# Designing a minibinder against a *Nocardia uniformis* oxidoreductase

The target is a nitroreductase family deazaflavin-dependent oxidoreductase from *Nocardia uniformis*.

Target sequence: MNGRIGGHLPGWPSARILLLDHIGAKSGIHRTSPLMYHDEGEFVAVVASKGGQPTHPAWFHNLKANPDTTIQIDSAVQRVRARVATDAERDSLWQRCVAFYPGYEFFQRITRGRKIPIVILEPRE

Starting minibinder: MYAEYVFLEQQFGVDPTNERAVVRQLRKLRRMARRVIKKGDPEDKKAAAKYLKTVEKALAAPQ

All structures and binding outcomes described here come from computational models of the complex, and none has been measured.

## Helices 2 and 3 and the target helix around F106

The binder with L29V+E43V+A47L is predicted to underperform the starting design. Originally, L29 grazes the target's F107, E43 forms a salt bridge with its R109, and A47 rests against its E105. The variant cannot be placed reliably on the target. Losing the charge pair is a plausible cost, though the mutations are not tested separately.

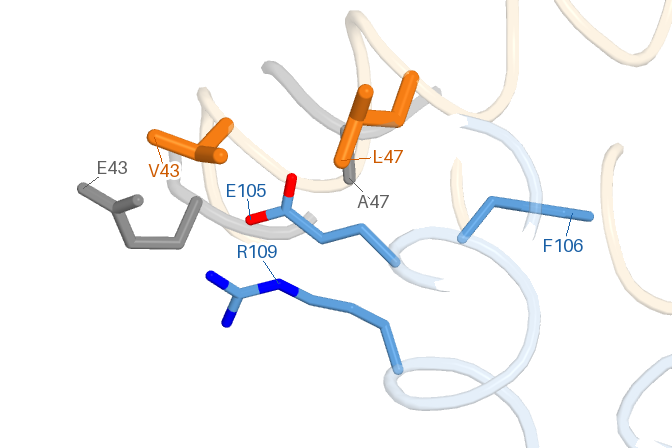
Binder mutations A47L and E43V beside target E105, F106 and R109, with old side chains in gray, new ones in orange and target residues in blue. Throughout, dashed lines are the polar contacts of just the one model drawn; only those that persist from model to model count as bonds in the text.

The Y51S form is expected to grip the target less tightly. In helix 3, Y51 lies against the target's G103, F106 and F107. Serine is far too small to cover this largely aromatic surface, which probably explains why no convincing complex emerges. The starting design remains the best so far.

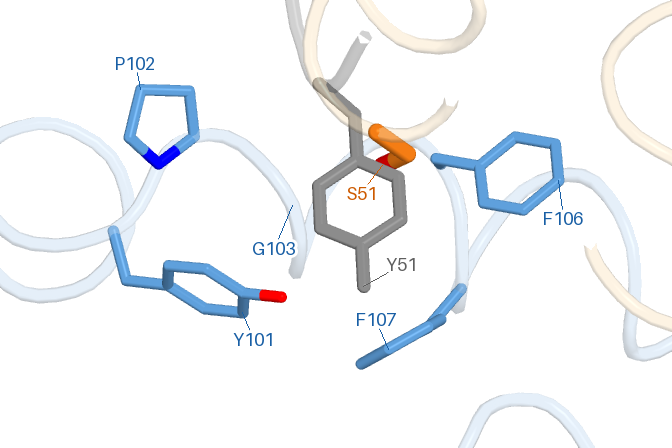
Y51S beside target Y101, P102, G103, F106 and F107.

## Helix 1 and its neighbours

F7M+E9L+K38E weakens predicted binding. In the starting design, F7 contacts the target's G51, Y101 and F107, E9 pairs with its R4 and touches its P34, and K38 has no steady partner. An aromatic ring and a salt bridge disappear together, and the variant's uncertain placement leaves their roles unresolved.

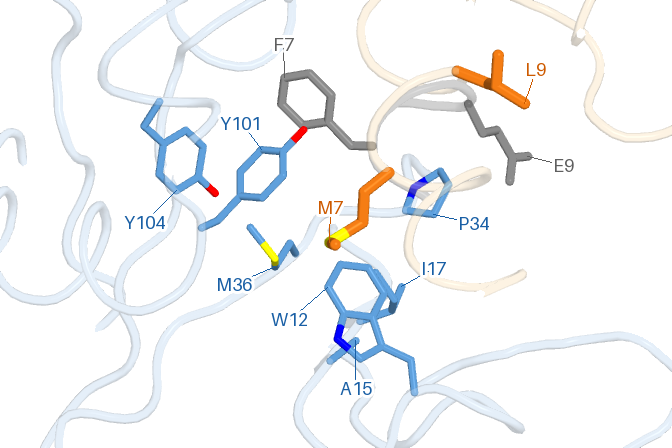
F7M and E9L with target W12, A15, I17, P34, M36, Y101 and Y104.

For Q11L+Y51F, the models indicate impaired binding, with no dependable pose. Q11 hydrogen-bonds to the backbone of the target's K50 and G51, which a leucine side chain cannot do. Phenylalanine keeps the ring of Y51 but lacks its hydroxyl. Either loss of polarity could matter.

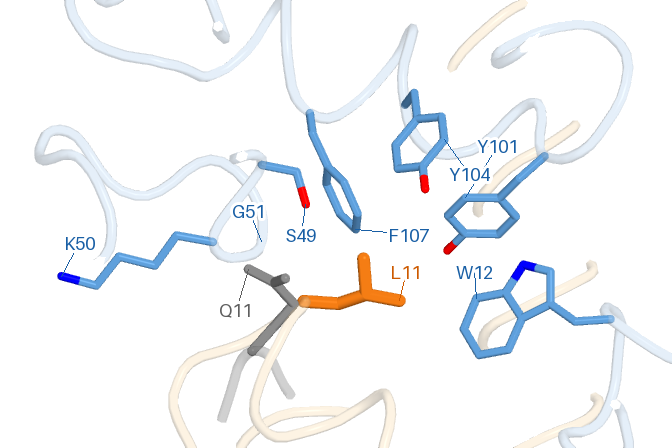
Q11L with target W12, S49, K50, G51, Y101, Y104 and F107.

Adding E9D+M32W+A47L should make binding weaker. Aspartate shortens the side chain that reaches the target's R4, while tryptophan and leucine add bulk where the binder meets target F106 and E105. Crowding is possible, but the modelled complex is too uncertain to show it.

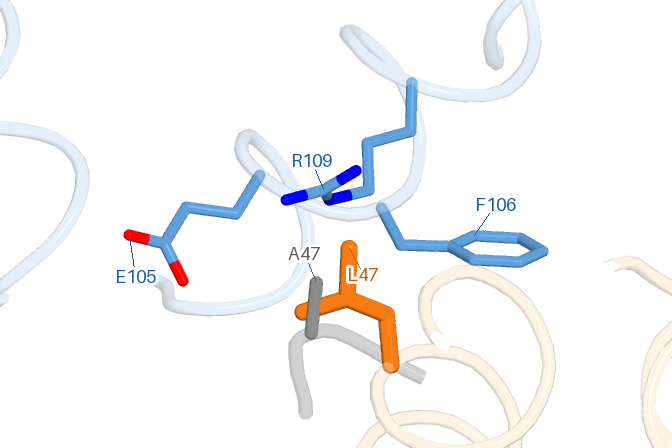
A47L beside target E105, F106 and R109.

The binder with F12M is predicted to roughly match the starting design. F12 only brushes the target's G51 and Q53, whereas the flexible methionine settles against G51. Binder A33 gains contact with target F106, but Q11 loses its hydrogen bond to the G51 backbone. These changes may offset each other, and the mutation is not kept.

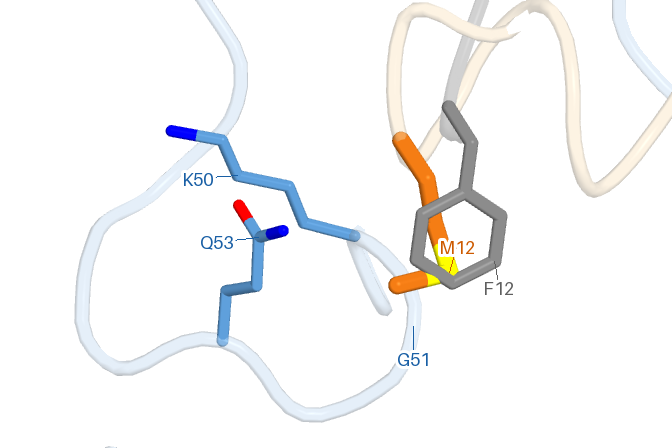
F12M beside target K50, G51 and Q53.

The E4L+K50F form is expected to hold the target less tightly. Binder E4 lies against target Y101, and binder K50 against target P102. Both charged side chains become hydrophobic, yet no reliable arrangement results, suggesting that a greasier surface alone is not enough.

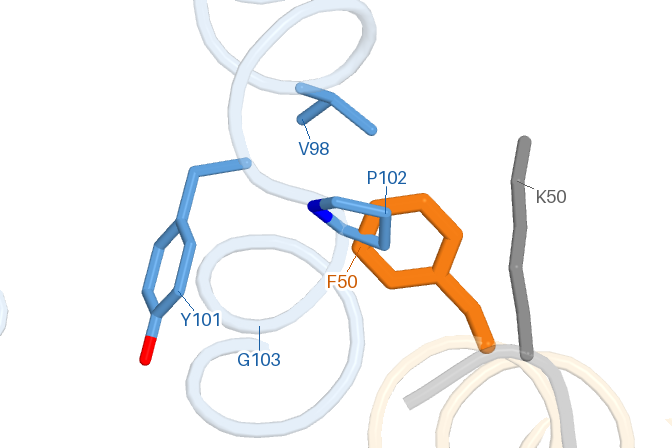
K50F, with the variant laid onto the earlier design's pose, beside target V98, Y101, P102 and G103.

A3P+F7L strengthens predicted binding. A3 hardly reaches the target's A15 and M36, but proline rests on A15 and I17. As the binder shifts, leucine at position 7 meets target W12, P13 and M36, replacing the phenylalanine's contacts with G51, Y101 and F107. Binder E4 gains hydrogen bonds to the backbone of target H8 and L9, while Q11 loses its bond to target K50.

Proline is often accommodated in a helix's first turn, and together these compact nonpolar side chains appear to seat helix 1 better. Both mutations are carried forward in the new best design so far.

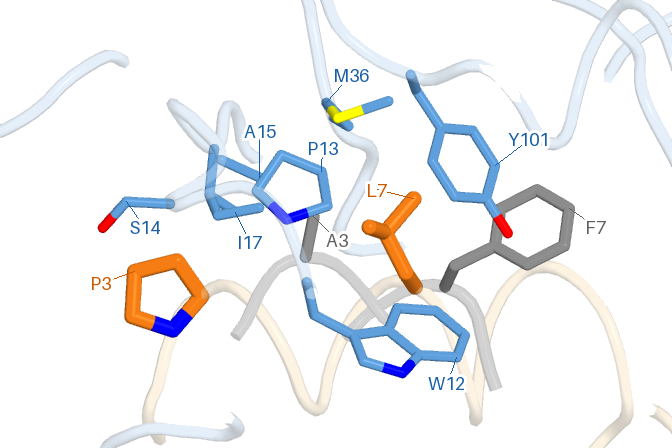
F7L and A3P with target W12, P13, S14, A15, I17, M36 and Y101.

## Helix 3 and the target's Y101 and W12

With E9V+E43L, modelled binding is impaired. Binder E9 now has no steady target contact, while E43 lies against target R109. Removing an acid beside an arginine may be unfavorable, and valine is a poor helix former, but without a trustworthy pose neither explanation is established.

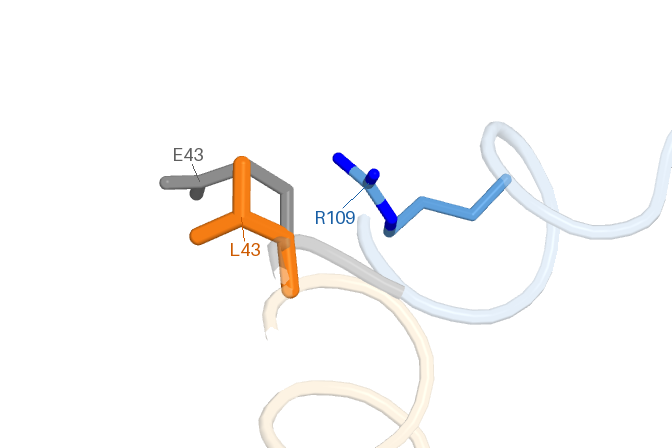
E43L beside target R109.

Adding A47V+Y51H should make binding much weaker. A47 touches target E105, while Y51 now hydrogen-bonds to target Y101 and lies against that residue, G103, F106 and F107. The smaller, more polar histidine probably cannot reproduce this fit, although valine may contribute too. The variant finds no clear position on the target.

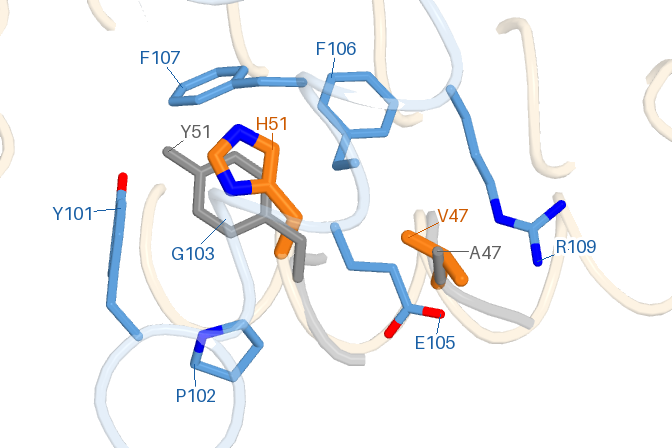
Y51H and A47V with target Y101, P102, G103, E105, F106, F107 and R109.

The binder with P3F+T54Q is predicted to underperform the best design so far. Phenylalanine exchanges the proline's contacts with target A15 and I17 for W12, M36 and F100. T54 rests on target G11 and W12, whereas glutamine only skims W12 and P102. The binder shifts, and E4 loses its hydrogen bonds to the backbone of target H8 and L9. The ring's new contacts apparently do not repay these losses.

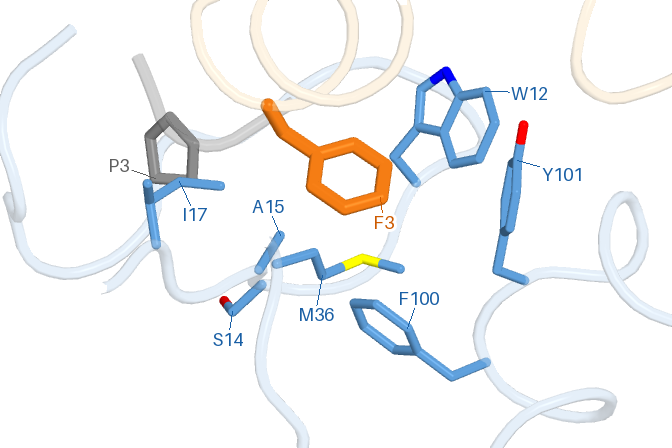
P3F with target W12, S14, A15, I17, M36, F100 and Y101.

The Q10F+Y51L form is expected to grip the target far less tightly, and its placement is unresolved. Q10 touches target L35 and hydrogen-bonds to the backbone of target M36, a bond phenylalanine cannot make. Leucine at 51 offers neither a flat ring for the target's aromatic residues nor a hydroxyl for Y101. Both losses may contribute.

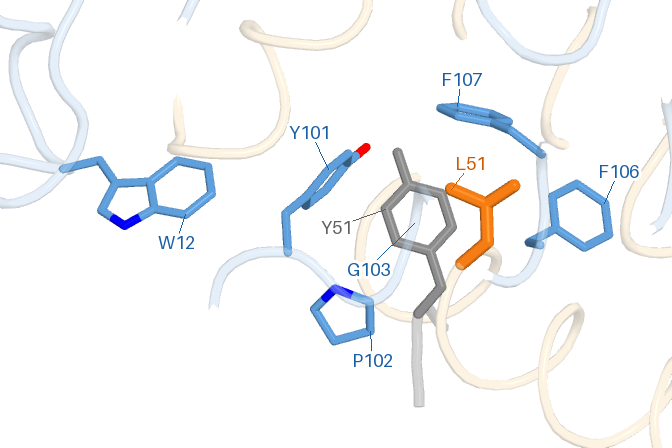
Y51L with target W12, Y101, P102, G103, F106 and F107.

L8D+E19L greatly weakens predicted binding. Binder L8 rests on the target's W12, while E19 in helix 2 has no lasting target contact. Replacing a hydrophobic partner of tryptophan with a charged one seems the likelier cause, though no credible complex is available to confirm this.

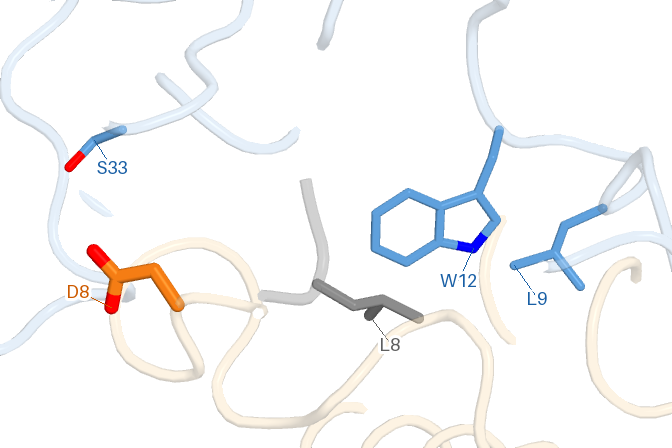
L8D, with the variant laid onto the earlier design's pose, beside target L9, W12 and S33.

For P3F+A47V+T54Q, the models point to impaired binding. Valine extends position 47's reach from target E105 to F106 and R109. However, phenylalanine merely grazes target W12, and glutamine makes only glancing contact with Y101, P102 and G103. Binder E4 again loses its bond to the H8 backbone, and both E4 and Y5 lose contact with target L9. The extra packing from valine does not rescue the other two mutations.

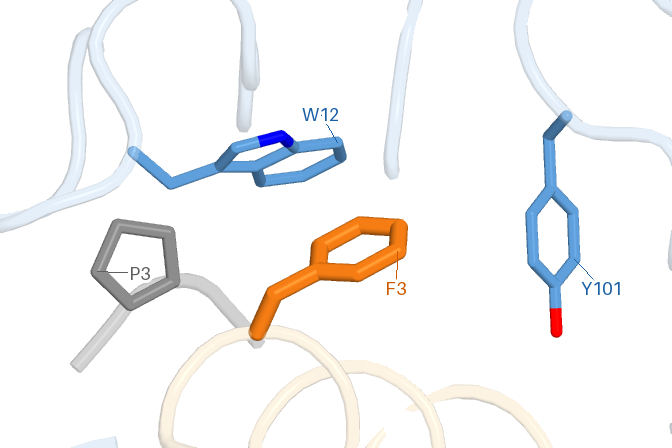
P3F, with the old binder laid onto the new pose, beside target W12 and Y101.

## The target's F106 and its S49 to G51 loop

Adding V36I should make binding weaker. In helix 2, V36 sits against the target's F106. Isoleucine is only one methylene group larger, yet the complex can no longer be modelled with confidence, which suggests little spare room here.

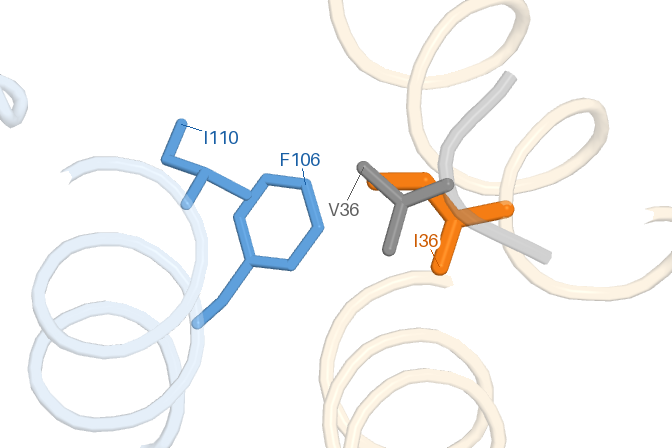
V36I beside target F106 and I110.

The binder with Q11D is predicted to outbind the best design so far by a wide margin. By this stage, Q11 simply rests on target S49. Aspartate hydrogen-bonds to S49 and to the backbone of target K50 and G51, and nestles against both. A short carboxylate is well suited to accepting bonds from a loop's hydroxyl and backbone amides, which probably explains the gain.

The binder also shifts: M1 forms a backbone hydrogen bond with target A15 and Y2 meets target W12, while P3 trades target I17 for M36 and E4 leaves H8. Q11D is carried forward.

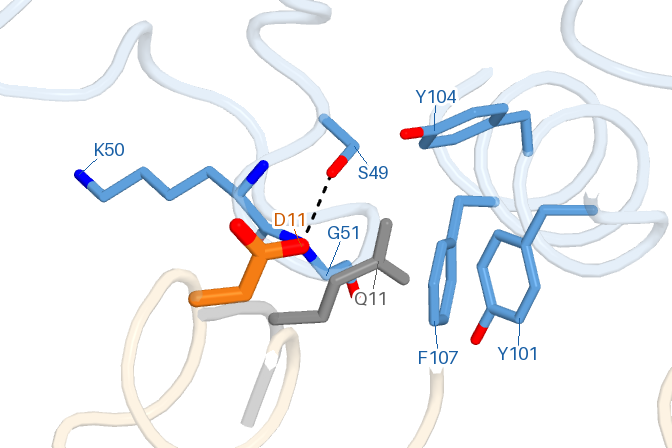
Q11D with target S49, K50, G51, Y101, Y104 and F107.

The L7M+E9K+T54M form is expected to grip the target more tightly than the best design so far. Methionine at 7 keeps the leucine's contacts with target M36 and Y101, while lysine at 9 gives up the glutamate's contact with target P34. T54 touches target P102, but the longer methionine also reaches W12 and Y101.

Binder D11, L29 and A33 gain packing against target S49, F107 and F106, respectively, while P3 loses target M36 and A47 loses F106. Broader nonpolar coverage from position 54 is a plausible explanation, although its effect is not isolated. All three mutations are kept.

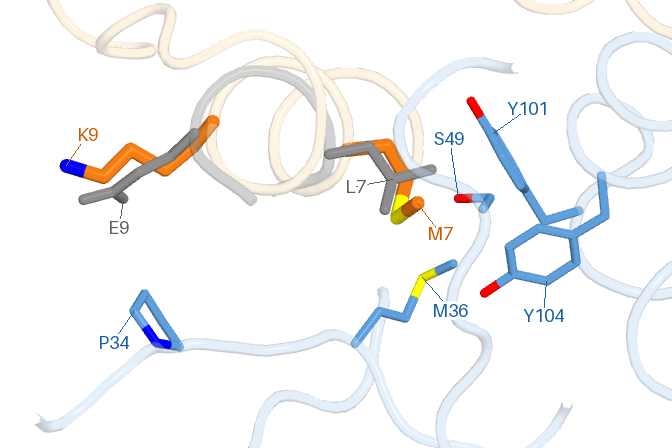
L7M and E9K with target P34, M36, S49, Y101 and Y104.

## What the target wants from a binder

The best design overall carries A3P+F7M+E9K+Q11D+T54M relative to the start. It is predicted to bind far better, with a confidently modelled interface.

Final sequence: MYPEYVMLKQDFGVDPTNERAVVRQLRKLRRMARRVIKKGDPEDKKAAAKYLKMVEKALAAPQ

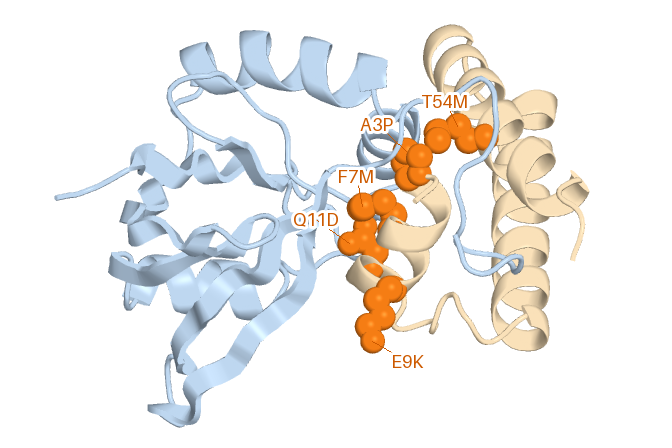
The whole final complex, with the target in pale blue, the binder in pale orange and side chains that differ from the start as orange spheres.

In helix 1, the predictions most clearly favor aspartate at position 11, bonded to the target's S49 to G51 loop. They also favor keeping glutamine at 10 for the backbone of target M36, and glutamate at 4, which finally hydrogen-bonds to target Y101. Proline at 3 and leucine or methionine at 7 suit the nonpolar surface around target W12, A15 and M36. Context matters, since methionine at 7 appears in both a weaker and a stronger predicted binder.

In helices 2 and 3, the models favor tyrosine at 51, spanning target Y101, P102, G103, F106 and F107. Every variant replacing it fares worse, although only serine is tested alone. Binder M32, A33, V36 and A48 surround target F106, methionine at 54 bridges target W12 and Y101, and the acidic E43 and D44 face target R109.

The predictions argue against shrinking Y51 or enlarging V36 to isoleucine. More tentatively, because the evidence comes from combined mutations, they discourage phenylalanine at 3, glutamine at 54, a negative charge at 8, and hydrophobic replacements at 4, 10, 11 or 43.